# Designing a nanobody against Digenea dynein light chain

Target, dynein light chain from Digenea: MLQESNQKEYLQSDMNGQMRRTVLELCGEAFRLFRVEKDIASYVREGMRTQYPGIWHCIVGEKFGSAVSYESNTFINFYFDRYGILLFKAG

Starting nanobody (VHH): QVQLVESGGGLVQAGGSLRLSCAASGSISSFAKVGWYRQAPGKQREVVATSITGMLIGYADSVKGRFTISRDNDKNTVDLQMNNLKPEDTADYYCRAARGPGAYSGNNYWGQGTQVTVSS

Predicted complex (target, then binder):
Amino acid sequence: MLQESNQKEYLQSDMNGQMRRTVLELCGEAFRLFRVEKDIASYVREGMRTQYPGIWHCIVGEKFGSAVSYESNTFINFYFDRYGILLFKAG
Amino acid sequence: QVQLVESGGGLVQAGGSLRLSCAASGSISSFAKVGWYRQAPGKQREVVATSITGMLIGYADSVKGRFTISRDNDKNTVDLQMNNLKPEDTADYYCRAARGPGAYSGNNYWGQGTQVTVSS
């Protein structure tokens, strides 16, 4: 299932509550430890991989459109401060 | 379950150094993610340093250049070398580790903490 990004007060996700809490924790850590979007995305992606098996992808940026296919129950797209974050498992 | 035990905390003068160690009951090489966190009195726990296999090591701005996280496979520890300590570094320090892919809720472990006090 593909979901389009929405830049205002946006959360689109089919993750369960525990997985979403993990994502938010990883994002909080990433923004404290790194400043470059690529490093933030890498941290979140690798952090998810340590807790949930599979091939994960993460995009971080202030403004982007996206269209992706993903495994059920592994998708989240939301804003963390002014940054859009797209994270999902596909592989 | 895995147990993590921190050691090396204590009282130190400003400008001094301490080395914290986190011993794991299992092989440290099985943990893809390791990190050190701290909690000062009256504050929330905050990340200090993390190391994820195959990724850049990250440090909080307040400790960059002074603290170094490392893995010691021979001693089976995750260490935090803390140099040029400041009174602001006073806190309980906690080790955290996650195993690699394969298990979900059982892969993320915390130690009990070790106290660091930096006097001026």
């Amino acid at each position: 299932m593909l979901q389009e990004s929405n830049q205002k007060e946006y959360l689109q996700s089919d993750m369960n509550g525990q997985m979403r809490r993990t994502v938010l924790e990883l994002c909080g850590e990433a923004f404290r430890l790194f400043r470059v979007e690529k490093d933030i995305a890498s941290y979140v992606r690798e952090g998810m991989r340590t807790q949930y098996p599979g091939i994960w992808h993460c995009i971080v940026g202030e403004k982007f459109g996206s269209a992706v296919s993903y495994e059920s129950n592994t998708f989240i797209n939301f804003y963390f401060d002014r940054y859009g974050i797209l994270l999902f498992k596909a592989g | 379950q895995v147990q993590l035990v921190e050691s090396g905390g204590g009282l130190v003068q400003a400008g001094g150094s301490l080395r914290l160690s986190c011993a794991a009951s299992g092989s440290i090489s099985s943990f893809a993610k390791v990190g050190w966190y701290r909690q000062a009195p009256g504050k929330q726990r905050e990340v200090v340093a993390t190391s994820i296999t195959g990724m850049l090591i990250g440090y909080a701005d307040s400790v960059k250049g002074r603290f170094t996280i490392s893995r010691d496979n021979d001693k089976n520890t995750v260490d935090l070398q803390m140099n040029n300590l400041k009174p602001e570094d006073t806190a309980d320090y906690y080790c955290r580790a996650a195993r690699g892919p394969g298990a979900y809720s059982g892969n993320n472990y915390w130690g009990q903490g070790t106290q660091v006090t930096v006097s001026s």

The target site spans helix residues L26, E29, R32, L33, D39, S42, Y43, E46, G47, R49, T50 and Q51, and loop residues F34, R35, Y52 and P53. Numbering is sequential along each chain, rather than by an antibody scheme.

Every structure and outcome here comes from computation, not measurement. Each mutant alters the incumbent, the best nanobody so far, and is compared with it.

## 1. G100R

Problem: Is G100R predicted to weaken or strengthen binding?

Solution: It weakens it greatly. G100 in CDR3 only grazes target T50, and with arginine there the complex cannot be modelled reliably. The loop may need glycine's small size or flexibility.

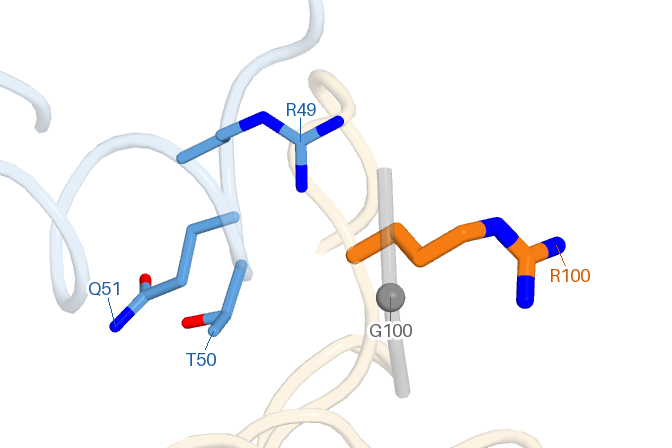
G100R overlaid on the earlier pose near target R49, T50 and Q51, with the old side chain gray, the new one orange and target residues blue. In every panel, a dashed line is a polar contact in that particular model; the text counts only contacts that most of the models share.

## 2. N107W

Problem: Can the N107W mutant be expected to out-bind the incumbent?

Solution: No, it falls short. N107 in CDR3 brushes target T50 and Q51, while tryptophan makes no lasting contact. The large ring apparently finds nothing to rest against.

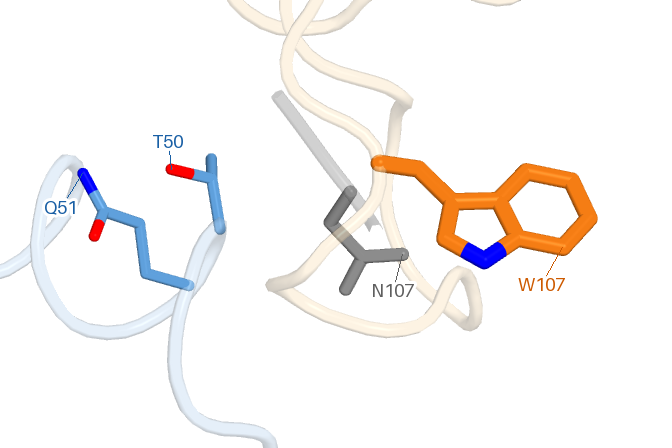
N107W beside target T50 and Q51.

## 3. Y59N

Problem: Is predicted binding increased, decreased or unchanged by Y59N?

Solution: Decreased. At this CDR2 position, tyrosine and asparagine both lightly touch target R32 and L33. Binder K64 even gains a hydrogen bond to the backbone of target L33, so the contacts do not explain the decline.

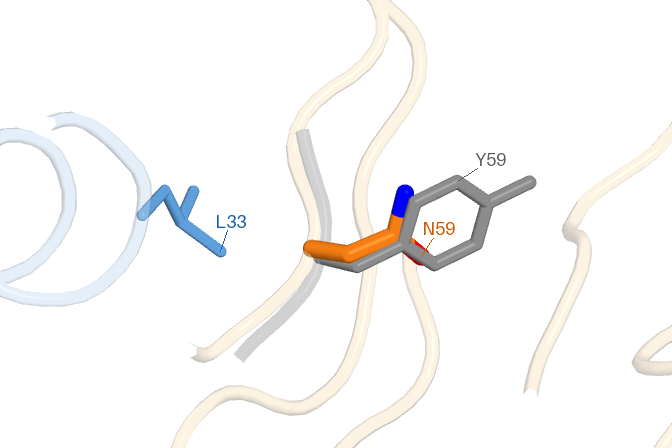
Y59N beside target L33.

## 4. G102V/Y104F

Problem: After G102V/Y104F, does the modelled binder attach better?

Solution: No, it attaches less well. In CDR3, valine loses G102's faint contact with target P53. Phenylalanine packs against target Q18 and Q51, where Y104 only skimmed Q51. The added packing is not enough, and neither substitution can be blamed individually.

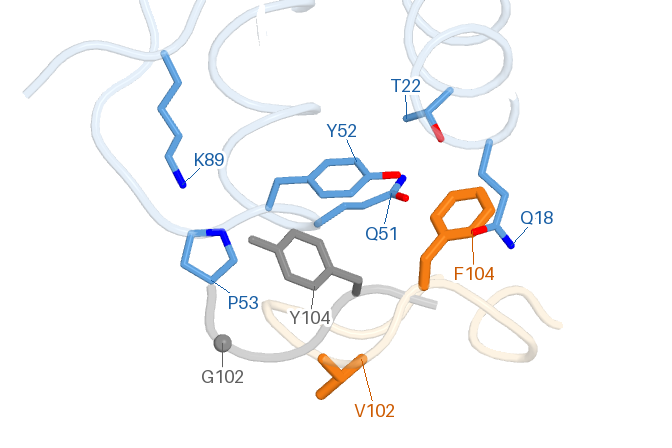
G102V/Y104F with target Q18, Q51, Y52 and P53.

## 5. N108I

Problem: Is the N108I mutant predicted to bind more tightly or more loosely?

Solution: Far more loosely. N108 in CDR3 sits at the edge of target Q51, and isoleucine leaves the binding arrangement uncertain. A branched, nonpolar side chain may suit this polar neighbor poorly.

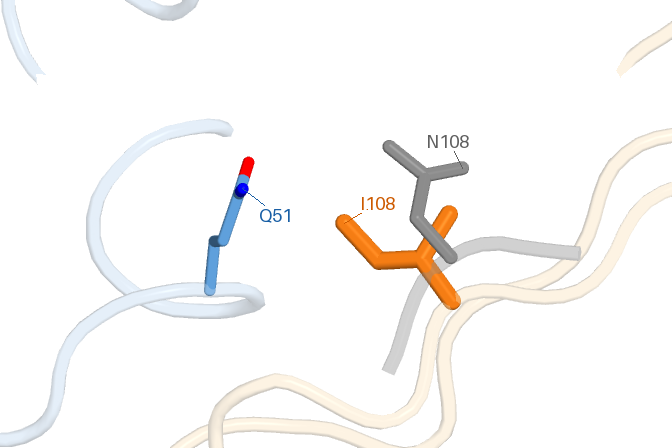
N108I beside target Q51.

## 6. T53S/N107I

Problem: Is T53S/N107I positive, negative or null for predicted affinity?

Solution: Positive, most likely, and this mutant becomes the incumbent. In CDR2, serine just reaches target R49, where T53 had no stable contact. In CDR3, isoleucine gives up N107's light touch on target T50 and Q51, but neighboring G106 gains a backbone-to-backbone hydrogen bond with target T50. The loop may sit better, though neither substitution can take sole credit.

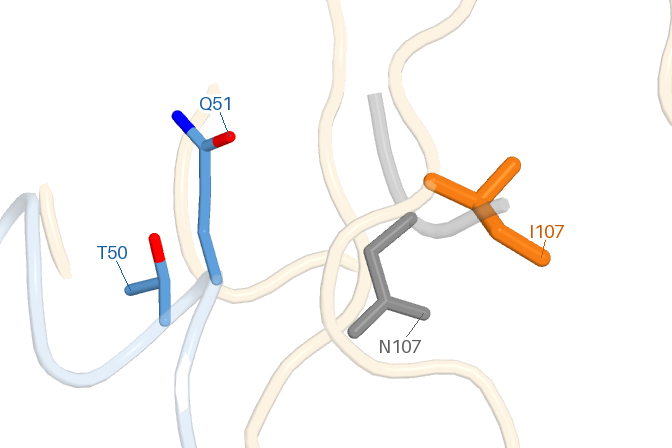
N107I beside target T50 and Q51.

## 7. L56H

Problem: Does L56H weaken or strengthen computed binding?

Solution: It weakens it. L56 in CDR2 rests against target F34, S42, Y43 and E46. Histidine hydrogen-bonds to S42 and keeps E46, but loses the aromatic partners. Binder P101 also trades target R49 for P53, and the bond from binder G106 to target T50 disappears. The new polar contact seems a poor exchange for hydrophobic packing.

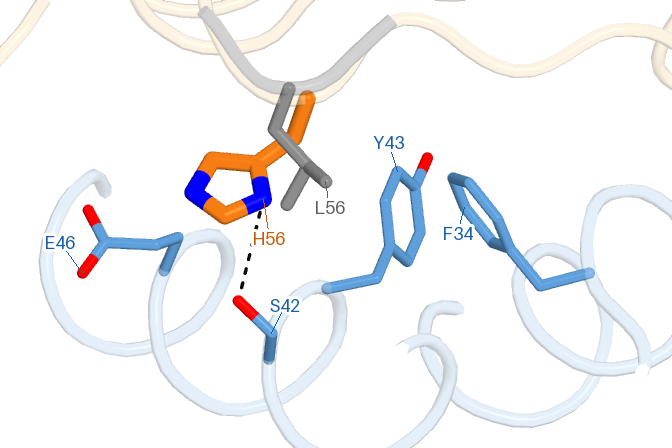
L56H among target F34, S42, Y43 and E46.

## 8. A98I/G100R

Problem: Can the A98I/G100R mutant out-bind the incumbent in the prediction?

Solution: No, it falls far short. In CDR3, A98 has no persistent target contact and G100 grazes target T50. Enlarging both yields no trustworthy complex. G100R was already damaging alone, so this says little about A98I.

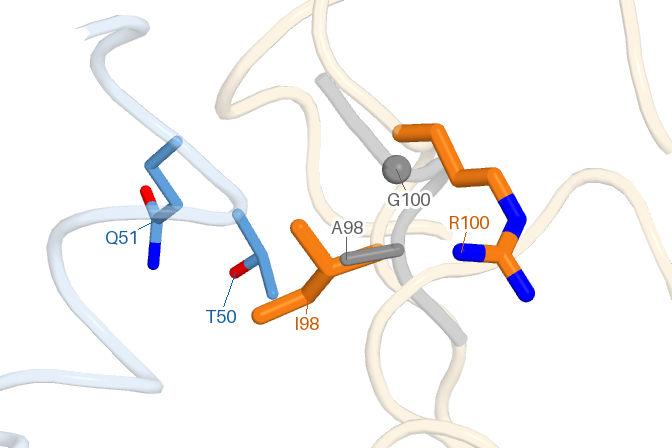
A98I/G100R overlaid on the earlier pose near target T50 and Q51.

## 9. G106K

Problem: Does G106K leave predicted binding increased, decreased or unchanged?

Solution: Sharply decreased. The CDR3 backbone at G106 hydrogen-bonds to the backbone of target T50 and Q51. Lysine holds no contact with the target, and binder L56 loses its packing against target E46. Such a close backbone approach probably depends on having no side chain here.

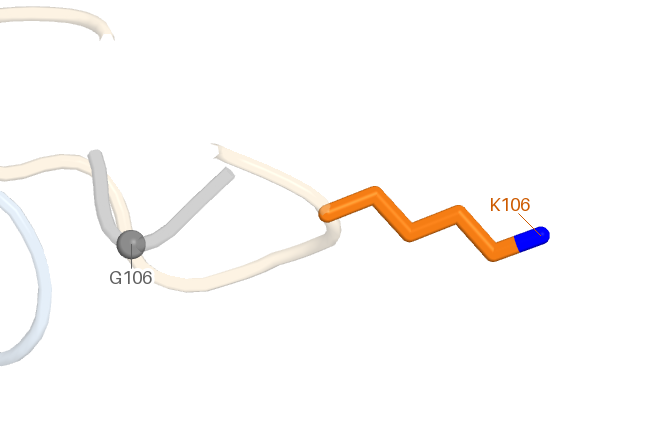
G106K, with the old binder overlaid on the new pose and no target residue near enough to draw.

## 10. I57L/G58E

Problem: Is the binder expected to attach better after I57L/G58E?

Solution: No, much less well. In CDR2, I57 brushes target F34, and G58 lies by target L33 and F34. The mutant has no dependable placement. Glutamate may bring unwelcome bulk and charge to this hydrophobic patch, but its effect cannot be separated from leucine's.

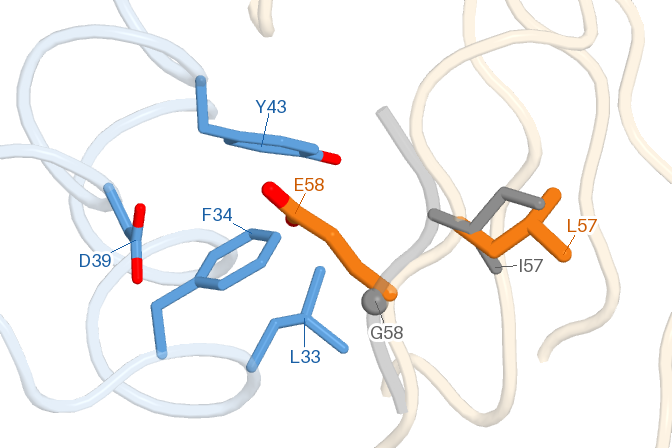
I57L/G58E overlaid on the earlier pose near target L33, F34, D39 and Y43.

## 11. S53Y/Y59F

Problem: Is the S53Y/Y59F mutant a tighter or looser binder in the model?

Solution: Much looser. In CDR2, S53 lightly touches target R49, and Y59 does the same with target R32 and L33. Adding a ring at one position and removing a hydroxyl at the other leaves the docking unresolved. These faint contacts do not show which change matters.

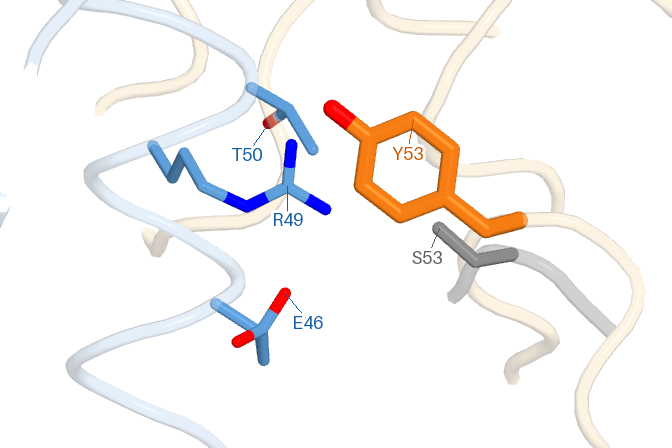
S53Y overlaid on the earlier pose near target E46, R49 and T50.

## 12. R96Y

Problem: How does R96Y rate for predicted affinity: positive, negative or null?

Solution: Positive, most likely. It becomes the incumbent, retaining T53S/N107I. R96 in CDR3 forms salt bridges with target E25 and E29, which tyrosine gives up for a slight touch on target Q51. Binder L56 also stops packing against target E46. However, binder S105 gains a hydrogen bond to the backbone of target R49. The benefit may be indirect, with tyrosine helping CDR3 settle against the end of the target helix.

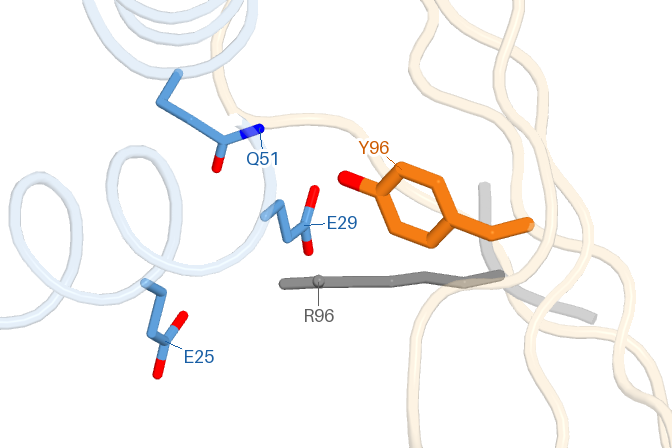
R96Y with target E25, E29 and Q51.

## 13. Y59H

Problem: Should Y59H be expected to weaken or strengthen binding?

Solution: It weakens it severely. Y59 in CDR2 only skims target R32 and L33, yet histidine leaves no credible binding arrangement. Since asparagine also fared worse, tyrosine may have a structural role that its contacts do not reveal.

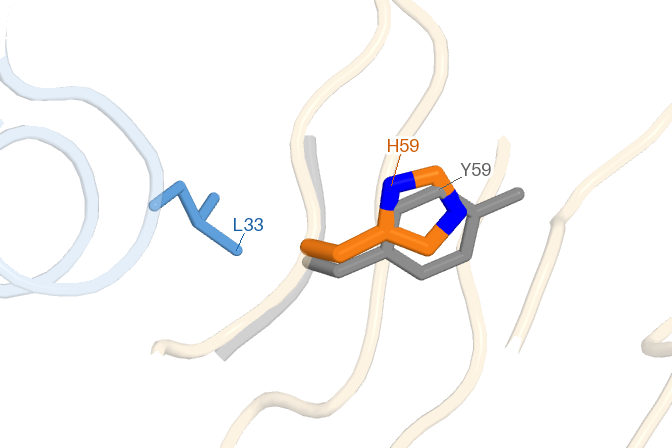
Y59H beside target L33.

## 14. A98I/G100R

Problem: Is A98I/G100R predicted to out-bind the incumbent now that Y96 is present?

Solution: No, it again falls far short. In CDR3, A98 now packs against target T50, which G100 still grazes. The mutant cannot be placed with confidence. Crowding is plausible, though G100R alone could account for the result.

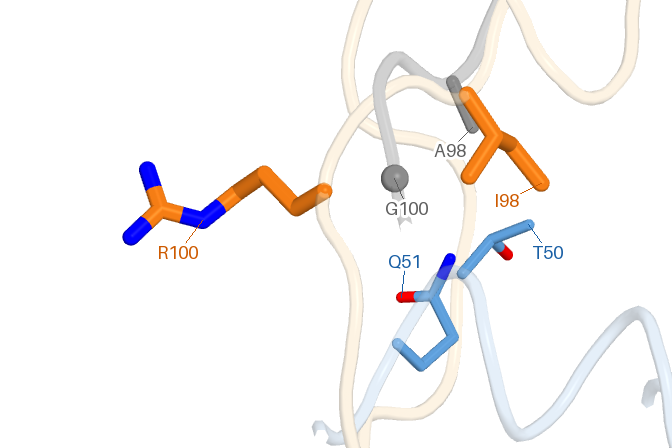
A98I/G100R overlaid on the earlier pose beside target T50 and Q51.

## 15. S53R

Problem: With S53R, is computed binding increased, decreased or unchanged?

Solution: Essentially unchanged, so serine stays. S53 in CDR2 now hydrogen-bonds to target E46. Arginine makes a salt bridge there instead, and binder K33 gains packing against target Y43. But the new positive charge lies close to target R49, so attraction and repulsion may cancel.

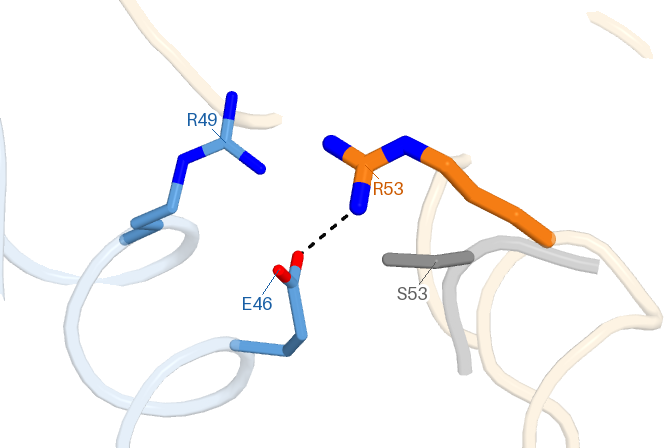
S53R with target E46 and R49.

## 16. K33H

Problem: Does the binder attach better in the prediction after K33H?

Solution: No, far less well. K33 in CDR1 forms a salt bridge with target E29 and a hydrogen bond with target Y43. With histidine, the modelled complex becomes unreliable. Shorter and mostly uncharged, histidine probably cannot serve both partners.

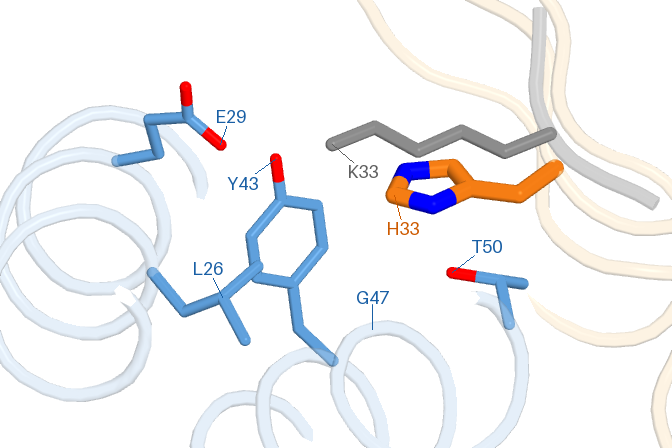
K33H among target L26, E29, Y43, G47 and T50.

## 17. A98I/S105V

Problem: Is the A98I/S105V mutant expected to be a tighter or looser binder?

Solution: Much looser. In CDR3, A98 rests on target T50, while S105 hydrogen-bonds to the backbone of target R49 and nestles against target Q51, Y52 and P53. No convincing complex emerges for the mutant. Valine lacks serine's hydroxyl and isoleucine adds bulk, so either or both could be responsible.

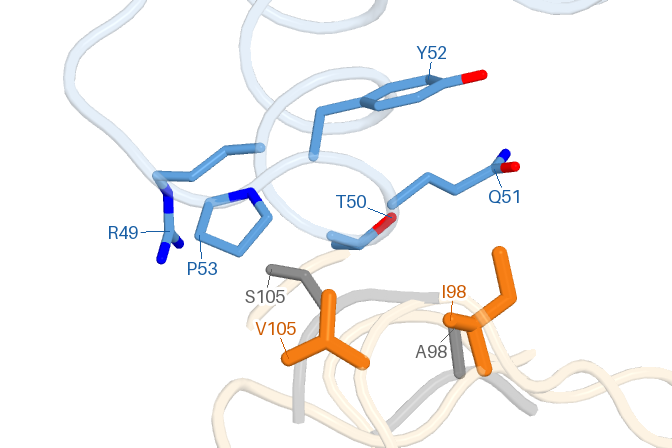
A98I/S105V with target R49, T50, Q51, Y52 and P53.

## 18. L56S

Problem: Is L56S positive, negative or null for modelled affinity?

Solution: Strongly negative, most likely. L56 in CDR2 covers target F34, S42 and Y43. Serine instead hydrogen-bonds to target D39, and the binder shifts as its M55 takes over leucine's patch. Binder V47, I52 and P101 lose packing against target R32, E46 and R49, respectively. As with histidine, a hydrogen bond seems unable to replace leucine's nonpolar fit.

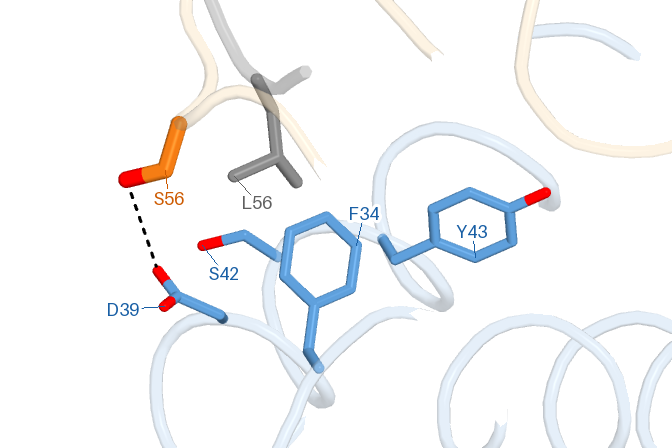
L56S among target F34, D39, S42 and Y43.

## 19. N108D

Problem: Is N108D predicted to weaken or strengthen binding?

Solution: Neither; it holds about steady, and asparagine stays. N108 in CDR3 now hydrogen-bonds to target Q51, which aspartate only brushes. Given the earlier result with isoleucine, a small polar side chain may matter more than this particular bond.

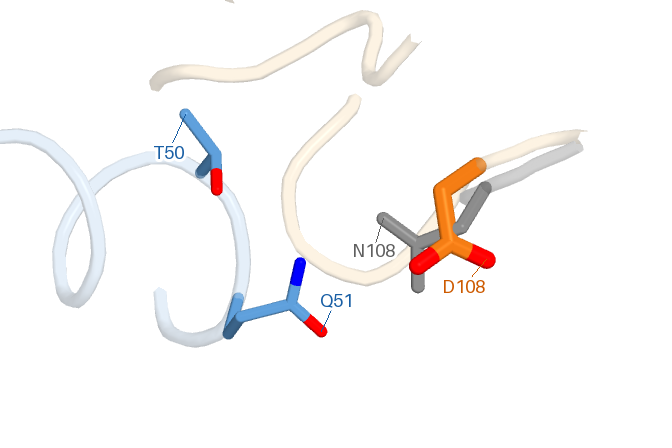
N108D beside target T50 and Q51.

## What this target wants from a binder

The best design carries T53S/R96Y/N107I. It is predicted to bind far better than the start, although confidence in its interface is only moderate.

Final nanobody: QVQLVESGGGLVQAGGSLRLSCAASGSISSFAKVGWYRQAPGKQREVVATSISGMLIGYADSVKGRFTISRDNDKNTVDLQMNNLKPEDTADYYCYAARGPGAYSGINYWGQGTQVTVSS

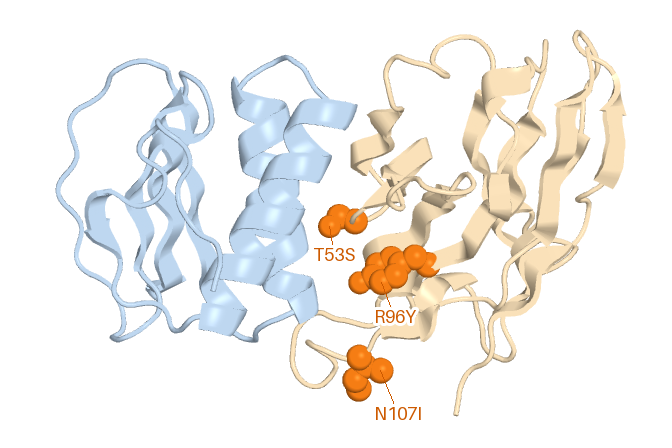
The final complex, with the target pale blue, the binder pale orange and side chains that differ from the start as orange spheres.

The predictions favor a long, positive side chain at binder position 33, where lysine reaches target E29 and Y43. They also favor hydrophobic leucine at 56, against target F34, S42 and Y43. Around these, binder V47, T50 and I52 pack along target E29, R32, L33, Y43 and E46. Binder Y37 hydrogen-bonds to target E29, and binder D61 pairs with target R35, though these supporting positions are untested.

Against target R49 through P53, the predictions favor a CDR3 that lies close, with glycine at 100 and 106 and a small polar residue at 108. Binder A98 and P101 add packing and S105 a hydrogen bond, but their separate contributions are unknown. Tyrosine is preferred to arginine at 96, despite the lost salt bridges. In CDR2, serine and arginine do about equally well at 53.

The changes to avoid, by these predictions, are long charged side chains at binder positions 100 and 106, polar replacements for L56, histidine at 33, tryptophan at 107, isoleucine at 108, and replacing Y59, however slight its contacts appear.